Antibody mutations at a helix and loop surface of ribosomal protein uL22

The surface covered by this antibody Fv lay on uL22, a protein of the bacterial large ribosomal subunit. It consisted of a helical face, where hydrophobic side chains sat among charged ones, and a neighbouring polar loop. All structures and outcomes here were computed, and none was confirmed by experiment.

Target sequence: MESTAHLRFLRMSPRKISTVAELIRGKPVEAALNILKFTKRAAAKPVEKLIKSAVANATDKSKGQVDVDTLYVKTISVDQGPTQRRFMPRAMGRATPIKKKTAHVHVVLAEAKK

Starting antibody: VH: DVQLQESGPSLVKPSQTLSLTCSVTGDSVSSYAWSWIRKFPGNRLEYMGFVNYKGSTYYNPSLKSRISITRDTSKNQYYLDLNSVTTEDTATYYCANRQLDYWGQGTLVTVSA VL: DIVLTQSPATLSVTPGNSVSLSCRASQSIFPYLHWYQQKSHESPRLLIKYEFIRASGIPSRFSGSGSGTDFTLSINSVETEDFGMYFCQQSKSRSYTFGGGTKLEIK

Here is the predicted structure of the unmutated complex.
């Protein structure tokens, strides 16, 4: 069985999230959560919550049949979301362009095979 | 919605087998993994075990020689048998799904001579 | 077995005030910690699953947090209907265990 969870419109660049996602791809859920717990990067917390939500979805979808200790991160993908363009005011009526990137994060958990 | 109802005797003598039934409505007993939990006097909760959709079981090691959890899909019920009871088995017994988000109302079972 | 220790055993509070209930585990169980409410003559009611996820129908004044071995249930602006027993439960192992409970009572 497989379960999914999605985090859409995260106000963070996809690259920052992807570096955290690489640490946990393919890992058992408990190992992934331990990695995220001790990772001192801004993306660790949103991804941690996403994994927890996917675990909850797995138990709900299976109606309690799944043993949570058999779950692993089968896929985690980070897609680019809308980029917001803003301007920072400067002297003499000028403005500096700035970009506010967003991302979508998708995770699939699956039961480990022997 | 899933609903659970415990039934069985309220009084059992020491050394006998405590037998309880959980009747499931609103879904098939084969759709969930199902649990038994008990609450002792003094508010201590103990998880007893579960049965899954294949009929495989898990039992709390403290009970494993005395406990049996079974099901009957044709009656949409699952069961608890606890052998060789003592007064220390006096508790309120609950049926619940394995996720513990659906519970029966509980049934008090007293073990007394 | 994974031992869950709840504190305090009893917590007296005036309605409208906020409270925090503690649950400590004998080993790391993050995030497999759940919270239940049980009122007199009722079955346990799931409040919070997986440390922070509110169960369906649970008011937003209930929230959960924690790390590793230390977990907290917070009730913002306690209402009279909130008085009763609160239990934590771990599901890291198939041998689920419960905390000893905290009684929330009117001051």
């Amino acid at each position: 069985m497989e379960s999914t969870a999605h985090l859409r419109f995260l106000r963070m660049s996809p690259r920052k999230i992807s570096t955290v996602a690489e640490l946990i791809r393919g890992k058992p859920v408990e190992a992934a959560l331990n990695i995220l717990k001790f990772t001192k990067r801004a993306a660790a917390k949103p991804v941690e919550k996403l994994i927890k939500s996917a675990v909850a979805n797995a138990t709900d979808k299976s109606k309690g049949q799944v043993d949570v200790d058999t779950l692993y991160v089968k896929t985690i993908s980070v897609d680019q979301g809308p980029t917001q363009r803003r301007f920072m005011p400067r002297a003499m009526g000028r403005a500096t362009p700035i970009k506010k990137k967003t991302a979508h994060v998708h995770v699939v958990l699956a039961e480990a095979k022997k | 919605d899933v609903q659970l109802q415990e039934s069985g005797p309220s009084l059992v003598k020491p050394s006998q087998t405590l037998s309880l039934t959980c009747s499931v409505t609103g879904d098939s007993v084969s759709s969930y993994a199902w649990s038994w939990i008990r609450k002792f006097p003094g508010n201590r909760l103990e998880y007893m075990g579960f049965v899954n959709y294949k009929g495989s079981t898990y039992y709390n090691p403290s009970l494993k020689s005395r406990i049996s959890i079974t099901r009957d899909t044709s009656k949409n019920q699952y069961y608890l048998d606890l052998n060789s009871v003592t007064t220390e088995d006096t508790a309120t017994y609950y049926c619940a799904n394995r996720q513990l988000d659906y519970w029966g109302q509980g049934t008090l079972v007293t073990v007394s001579a | 077995d994974i031992v869950l220790t709840q504190s305090p055993a009893t917590l007296s509070v005036t309605p409208g005030n906020s409270v925090s209930l503690s649950c400590r585990a004998s080993q790391s169980i993050f995030p497999y910690l759940h919270w239940y409410q049980q009122k007199s003559h009722e079955s346990p009611r799931l409040l919070i699953k997986y440390e922070f996820i509110r169960a369906s129908g649970i008011p937003s004044r209930f929230s959960g947090s924690g790390s590793g071995t230390d977990f907290t249930l917070s009730i913002n602006s306690v209402e009279t209907e909130d008085f009763g027993m609160y239990f934590c439960q771990q599901s890291k192992s198939r041998s689920y265990t419960f905390g000893g409970g905290t009684k929330l009572e009117i001051k």

HC and LC mark the antibody's heavy and light chains, each numbered sequentially. At the start, the HC loops held the target loop from Lys63 to Asp67, while the LC covered the helices around target Leu33, Lys52 and Val55. Each variant was made from, and compared with, the best design so far, called the reference.

The predicted effect of HC Tyr53 to Thr with HC Arg98 to His was a reduction in binding. In CDR-H2, Tyr53 had rested against target Gln65. In CDR-H3, Arg98 had hydrogen bonded to the backbone of target Gly64 and paired with Asp67. The variant could not be placed reliably. A shorter, mostly neutral histidine would probably lose the salt bridge, but either mutation could have been responsible.

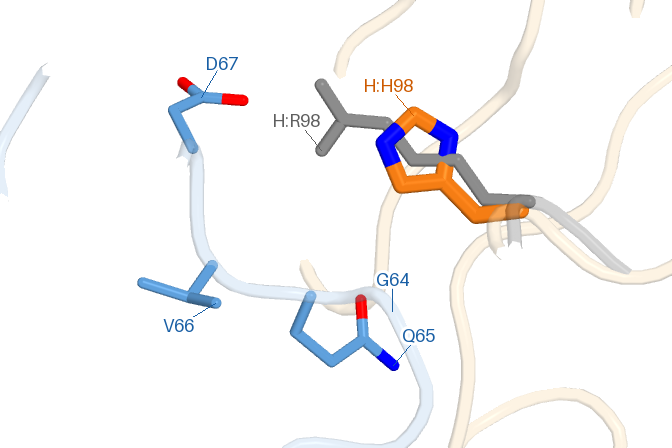
HC Arg98 to His, overlaid on the earlier pose, with the old side chain gray, the new one orange and target Gly64 to Asp67 blue. These views use one predicted model apiece and draw its polar contacts as dashes; only those that persist from model to model count as bonds in the text.

In the variant with HC Gln99 to Asn and LC Lys92 to Arg, the modelled bond with the target was stronger. Gln99 had lain against target Thr59, Lys63 and Gly64; the shorter Asn settled on Thr59, moving its hydrogen bond from the Gly64 backbone to that of Thr59. In CDR-L3, Arg92 kept the salt bridge to target Glu30 and added packing. Both mutations entered the reference.

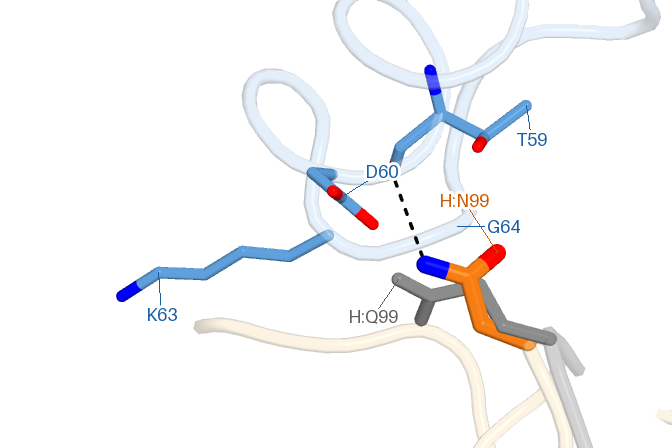
HC Gln99 to Asn, with target Thr59, Asp60, Lys63 and Gly64.

As a result of HC Lys54 to Gly, predicted affinity decreased sharply. This CDR-H2 lysine had made no lasting contact with the target, and the variant had no dependable pose, so contacts did not explain the loss. Glycine may have made the loop too flexible.

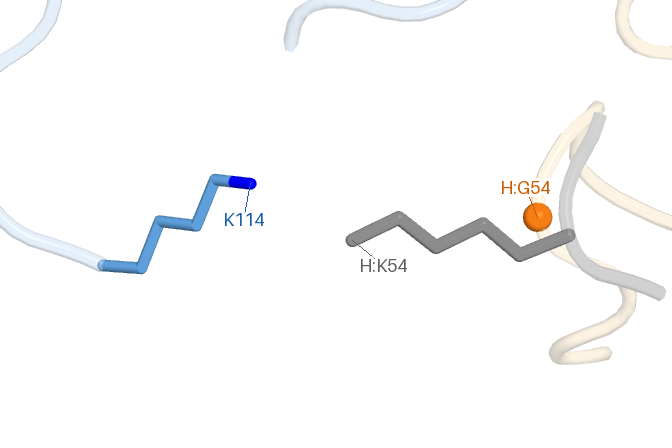
HC Lys54 to Gly, overlaid on the earlier pose, with target Lys114.

The effect of LC Phe30 to Gln on computed binding was a reduction. The CDR-L1 ring had spread across target Leu33, Lys37, Glu48 and Lys52, whereas glutamine reached only Leu33. Nearby LC residues gained packing on target Val55 and Thr59, but HC backbone hydrogen bonds to target Lys63 and Gln65 disappeared. A hydrophobic side chain here may have steadied the whole interface.

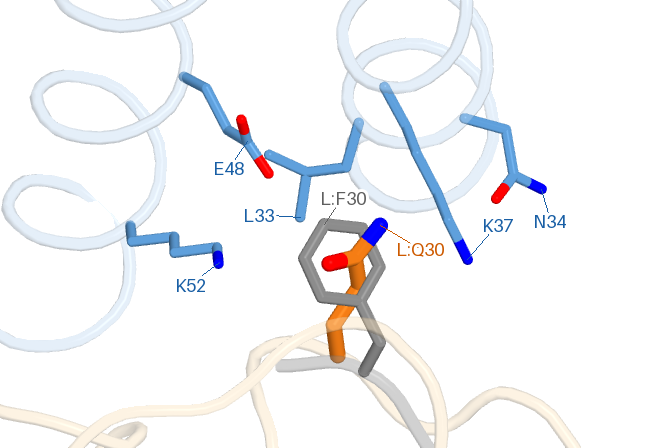
LC Phe30 to Gln, with target Leu33, Lys37, Glu48 and Lys52.

In the HC Asn99 to Glu variant, the predicted bond was far weaker than in the reference. Asparagine had donated a hydrogen bond to the backbone of target Thr59, which a charged glutamate side chain cannot do. Repulsion from target Asp60 was also plausible, although the variant's position remained uncertain.

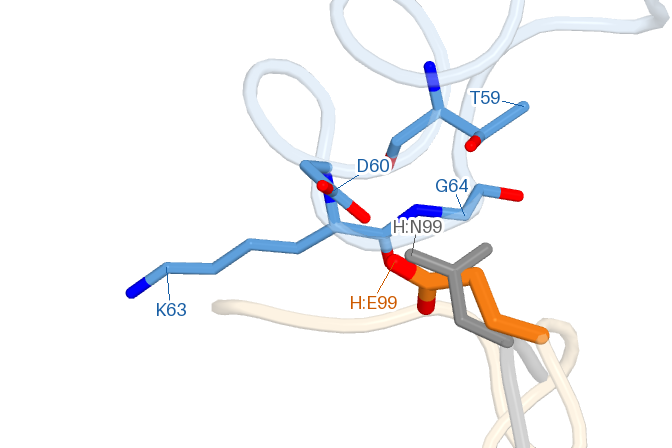
HC Asn99 to Glu, with target Thr59, Asp60, Lys63 and Gly64.

With HC Ser31 to Glu and HC Asn52 to Thr, expected affinity fell steeply. Ser31, in CDR-H1, had hydrogen bonded through its backbone to target Gln65, which Asn52 only grazed. No reliable complex emerged. Either the added charge or the branched threonine might have disturbed the fit around Gln65.

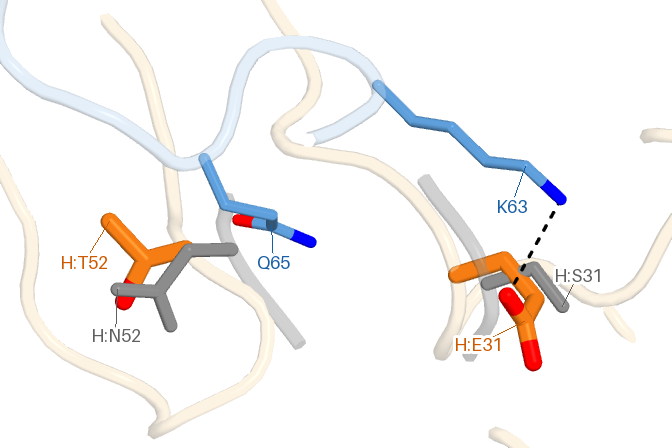
HC Ser31 to Glu and HC Asn52 to Thr, with target Lys63 and Gln65.

The modelled effect of HC Asp27 to His with LC Lys49 to Glu was a large reduction in binding. Both original residues had formed salt bridges, Asp27 in CDR-H1 with target Lys63 and the framework Lys49 with target Asp60. The pose was unresolved, but the pair presumably removed both attractions and set an acid against Asp60.

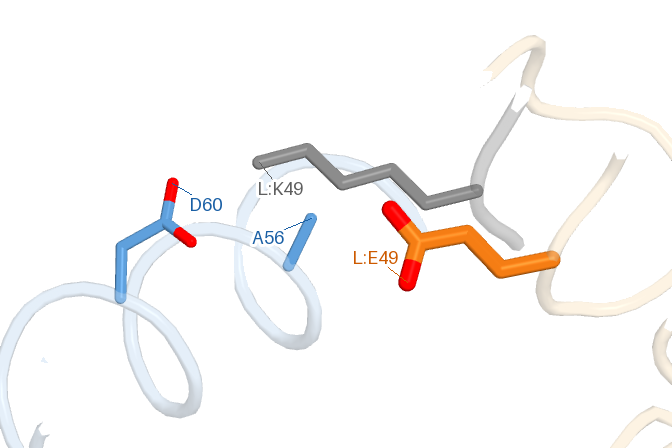
LC Lys49 to Glu, with target Ala56 and Asp60.

In the LC Tyr50 to Arg variant, the computed bond was much weaker. This CDR-L2 tyrosine had covered target Val55 and Ala56, and no trustworthy placement was found without it. Such a small nonpolar patch probably suited an aromatic ring better than a flexible, charged side chain.

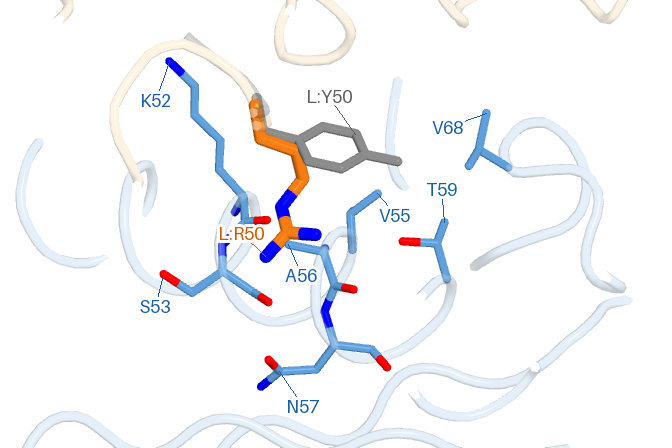
LC Tyr50 to Arg, overlaid on the earlier pose, with target residues including Val55, Ala56 and Thr59.

As a result of HC Tyr53 to Asn, predicted affinity increased, and the variant became the reference. Asparagine kept both the backbone hydrogen bond and the packing with target Gln65, so local contacts did not explain the gain. Elsewhere, LC Arg94 acquired a salt bridge with target Asp67, perhaps because the smaller residue let the antibody settle differently.

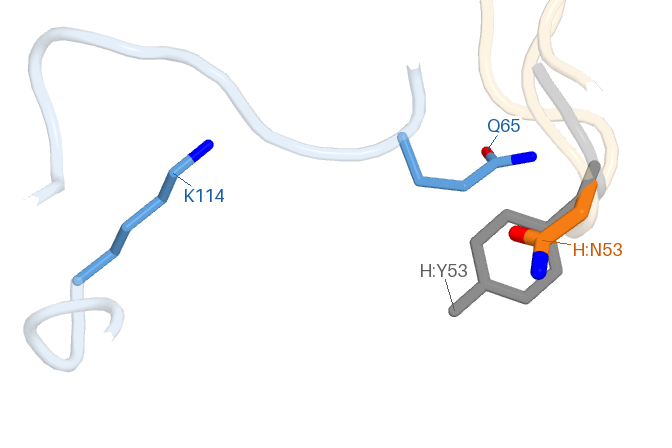
HC Tyr53 to Asn, with target Gln65 and Lys114.

The effect of HC Ser31 to Gln with LC Arg92 to Leu was a large reduction in predicted binding. The variant lacked a convincing pose. Leucine could not keep the salt bridge to target Glu30, while the longer glutamine may have disturbed the backbone hydrogen bond from HC position 31 to target Gln65. Their shares could not be separated.

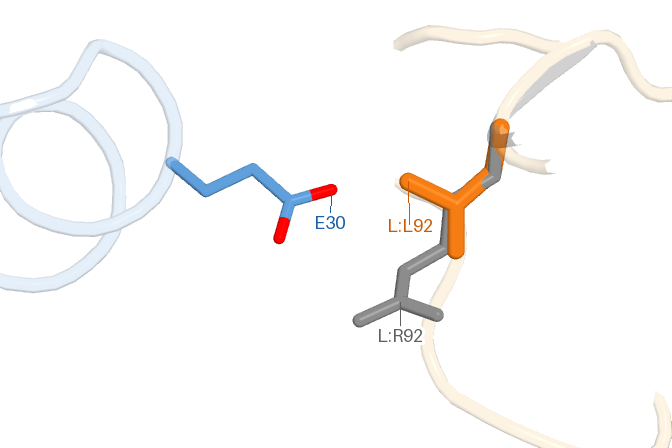
LC Arg92 to Leu, overlaid on the earlier pose, with target Glu30.

In the LC Pro31 to Phe variant, the modelled bond was stronger than in the reference. Proline had touched target Leu33 and Lys52; phenylalanine kept both and reached Val55, apparently filling more of the hydrophobic patch. LC Phe30 gained contact with target Glu30, and LC Tyr50 exchanged Val55 for packing and a hydrogen bond with target Thr59. The mutation was carried forward.

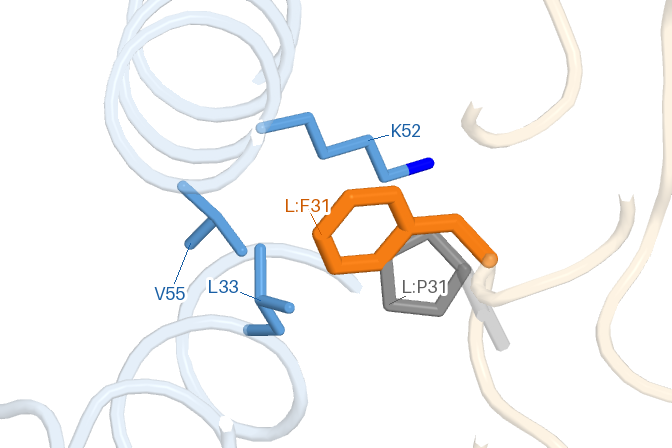
LC Pro31 to Phe, with target Leu33, Lys52 and Val55.

After LC Arg92 to Gln, computed affinity roughly held. Arginine's packing and salt bridge with target Glu30 gave way to glancing contact with Glu30 and Val68. This suggested that the charge pair contributed little overall, as is common where water competes for the charges. The reference kept arginine.

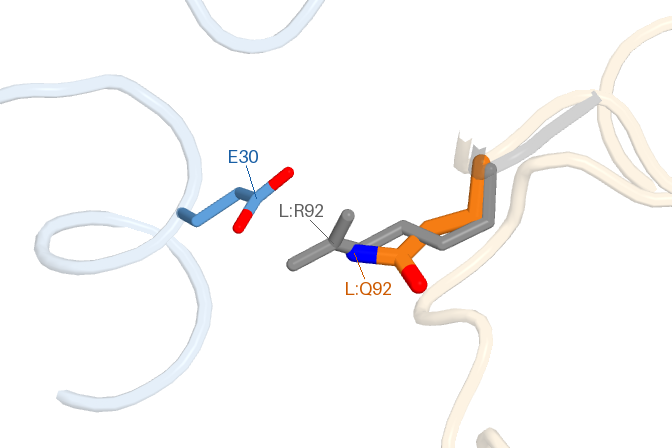
LC Arg92 to Gln, with target Glu30.

The predicted effect of LC Glu51 to Asp on binding was about neutral. The shorter acid in CDR-L2 lost the salt bridge and only brushed target Lys52, and the backbones of HC Ser31 and Tyr32 lost their hydrogen bonds to target Gln65. These contacts therefore seemed dispensable here. The mutation was not retained.

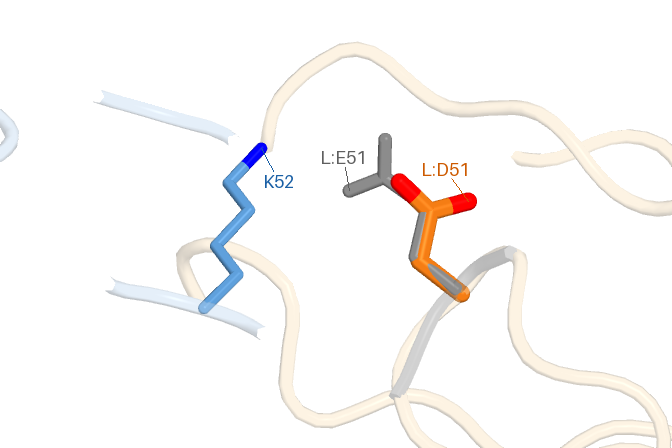
LC Glu51 to Asp, with target Lys52.

In the variant with HC Asn53 to Tyr and HC Asn99 to Pro, the expected bond was far weaker. Tyr53 preserved the contacts with target Gln65 but reversed an earlier favorable mutation. Proline lay against target Thr59 and Gly64 yet could not donate the hydrogen bond to Thr59, and HC Ala33 shifted its packing from Gly64 to Gln65. Both mutations may have contributed.

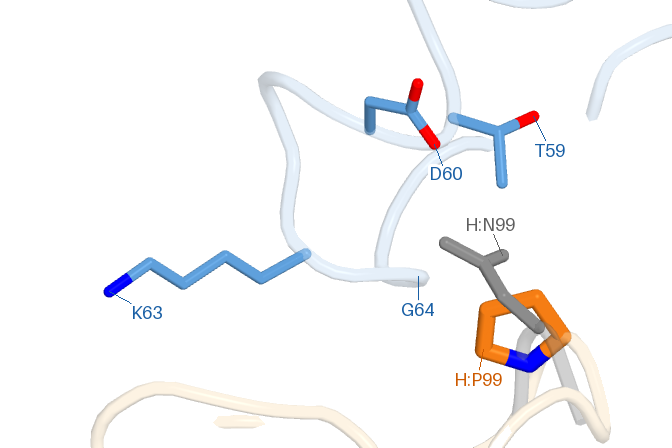
HC Asn99 to Pro, with target Thr59, Asp60, Lys63 and Gly64.

As a result of HC Asn53 to Phe and LC Phe31 to Tyr, modelled affinity decreased greatly. Both positions kept their partners, and only the packing of HC Ala33 on target Gly64 was lost, so contacts explained little. A ring at HC position 53 had already fared worse than asparagine, and a hydroxyl near target Leu33 and Val55 may have been costly to bury.

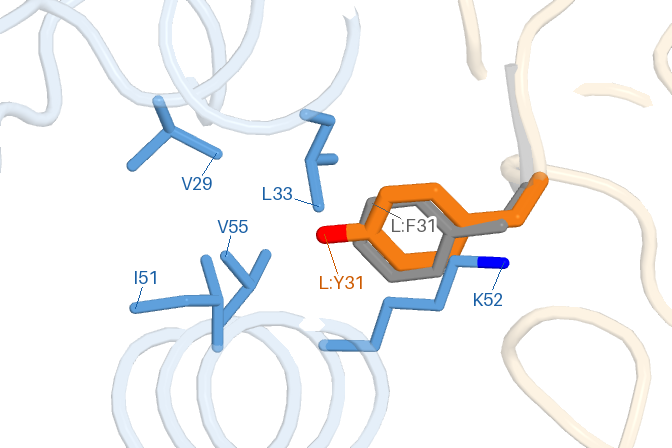
LC Phe31 to Tyr, with target Val29, Leu33, Ile51, Lys52 and Val55.

The computed effect of LC Arg92 to Lys on binding was essentially neutral, and the reference stood. Lysine kept the salt bridge to target Glu30 without arginine's packing. This reversal suggested that HC Asn99 had supplied the earlier gain when it arrived with Arg92, although the surrounding design had since changed.

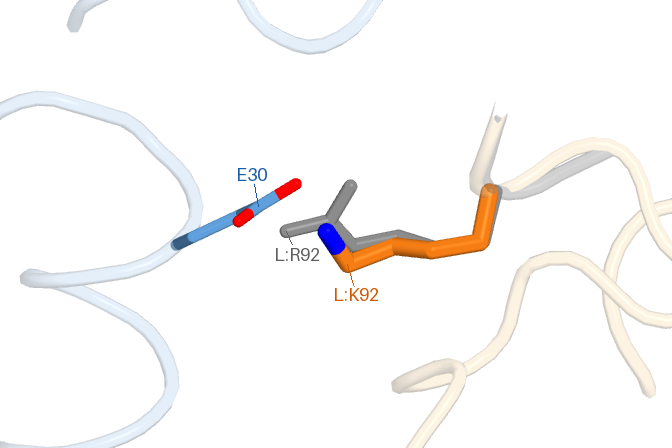
LC Arg92 to Lys, with target Glu30.

In the variant with HC Asn52 to Tyr, LC Phe30 to Ile and LC Arg92 to Tyr, the predicted bond was stronger. Where Asn52 had scarcely reached target Gln65, Tyr52 packed against Asp67 and hydrogen bonded to it. Ile30 stayed on target Glu30 and traded Asn34 for Leu33, while Tyr92 kept the packing on Glu30 and replaced the salt bridge with a hydrogen bond. The HC Ser31 bond to Gln65 and the LC Arg94 bridge to Asp67 were lost. All three mutations entered the reference, with their separate contributions unknown.

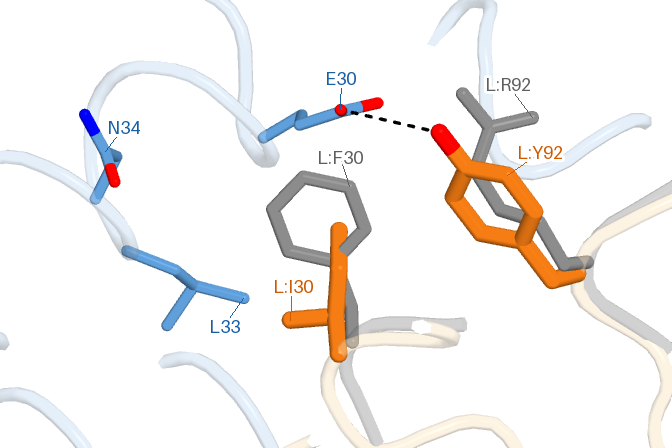
LC Phe30 to Ile and LC Arg92 to Tyr, with target Glu30, Leu33 and Asn34.

Following HC Tyr32 to Glu, expected affinity stayed about level. Glutamate still lay against target Lys63, whose charge may have compensated for the lost backbone hydrogen bond to Gln65. LC Tyr32 gained packing on target Val55, while HC Asn99 lost its packing on target Thr59. The reference kept tyrosine.

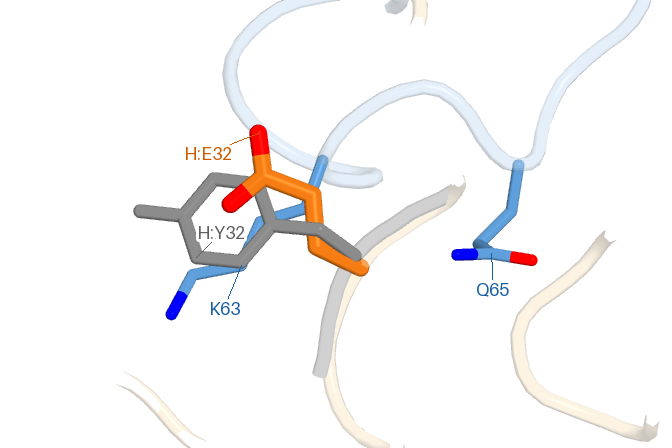
HC Tyr32 to Glu, with target Lys63 and Gln65.

The best design overall thus carried HC Tyr52, Asn53 and Asn99 with LC Ile30, Phe31 and Tyr92. It was predicted to bind far better than the starting antibody, and its interface was modelled with confidence.

Final antibody: VH: DVQLQESGPSLVKPSQTLSLTCSVTGDSVSSYAWSWIRKFPGNRLEYMGFVYNKGSTYYNPSLKSRISITRDTSKNQYYLDLNSVTTEDTATYYCANRNLDYWGQGTLVTVSA VL: DIVLTQSPATLSVTPGNSVSLSCRASQSIIFYLHWYQQKSHESPRLLIKYEFIRASGIPSRFSGSGSGTDFTLSINSVETEDFGMYFCQQSYSRSYTFGGGTKLEIK

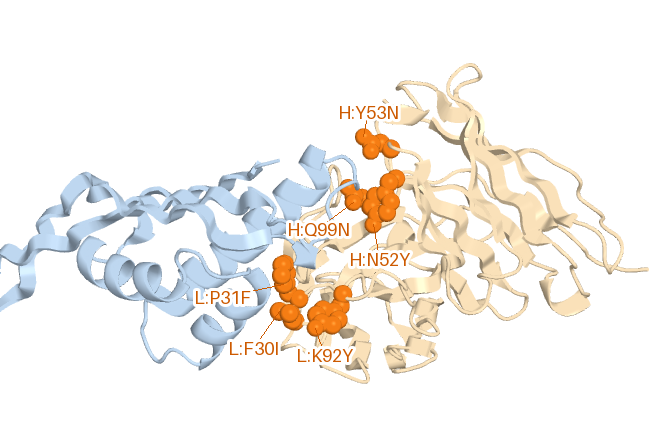
The whole final complex, with the target pale blue, the antibody pale orange and side chains that differ from the start as orange spheres.

On the target's helical face, the predictions favored hydrophobic cover: Phe at LC 31 over target Leu33, Lys52 and Val55, Ile or Phe at LC 30, and Tyr at LC 50 against target Ala56 and Thr59. Along the target loop and its approach, they favored hydrogen bonding, with compact asparagines at HC 53 and 99 meeting target Gln65 and the Thr59 backbone, and the HC Ala33 backbone meeting that of Lys63. The best design also placed HC Tyr52 and Arg98 at target Asp67, and kept HC Asp27 and LC Lys49 opposite target Lys63 and Asp60, although none of these was mutated alone.

The predictions tolerated Lys, Arg or Gln at LC 92, with Tyr part of a favorable combination, as well as Asp at LC 51 and Glu at HC 32. They disfavored Gln at LC 30, Arg at LC 50, Glu at HC 99, Tyr at HC 53 and Gly at HC 54. On the weaker evidence of paired mutations, they also argued against enlarging HC Ser31, placing Pro at HC 99, adding a hydroxyl to LC Phe31 or reversing the charge facing target Asp60.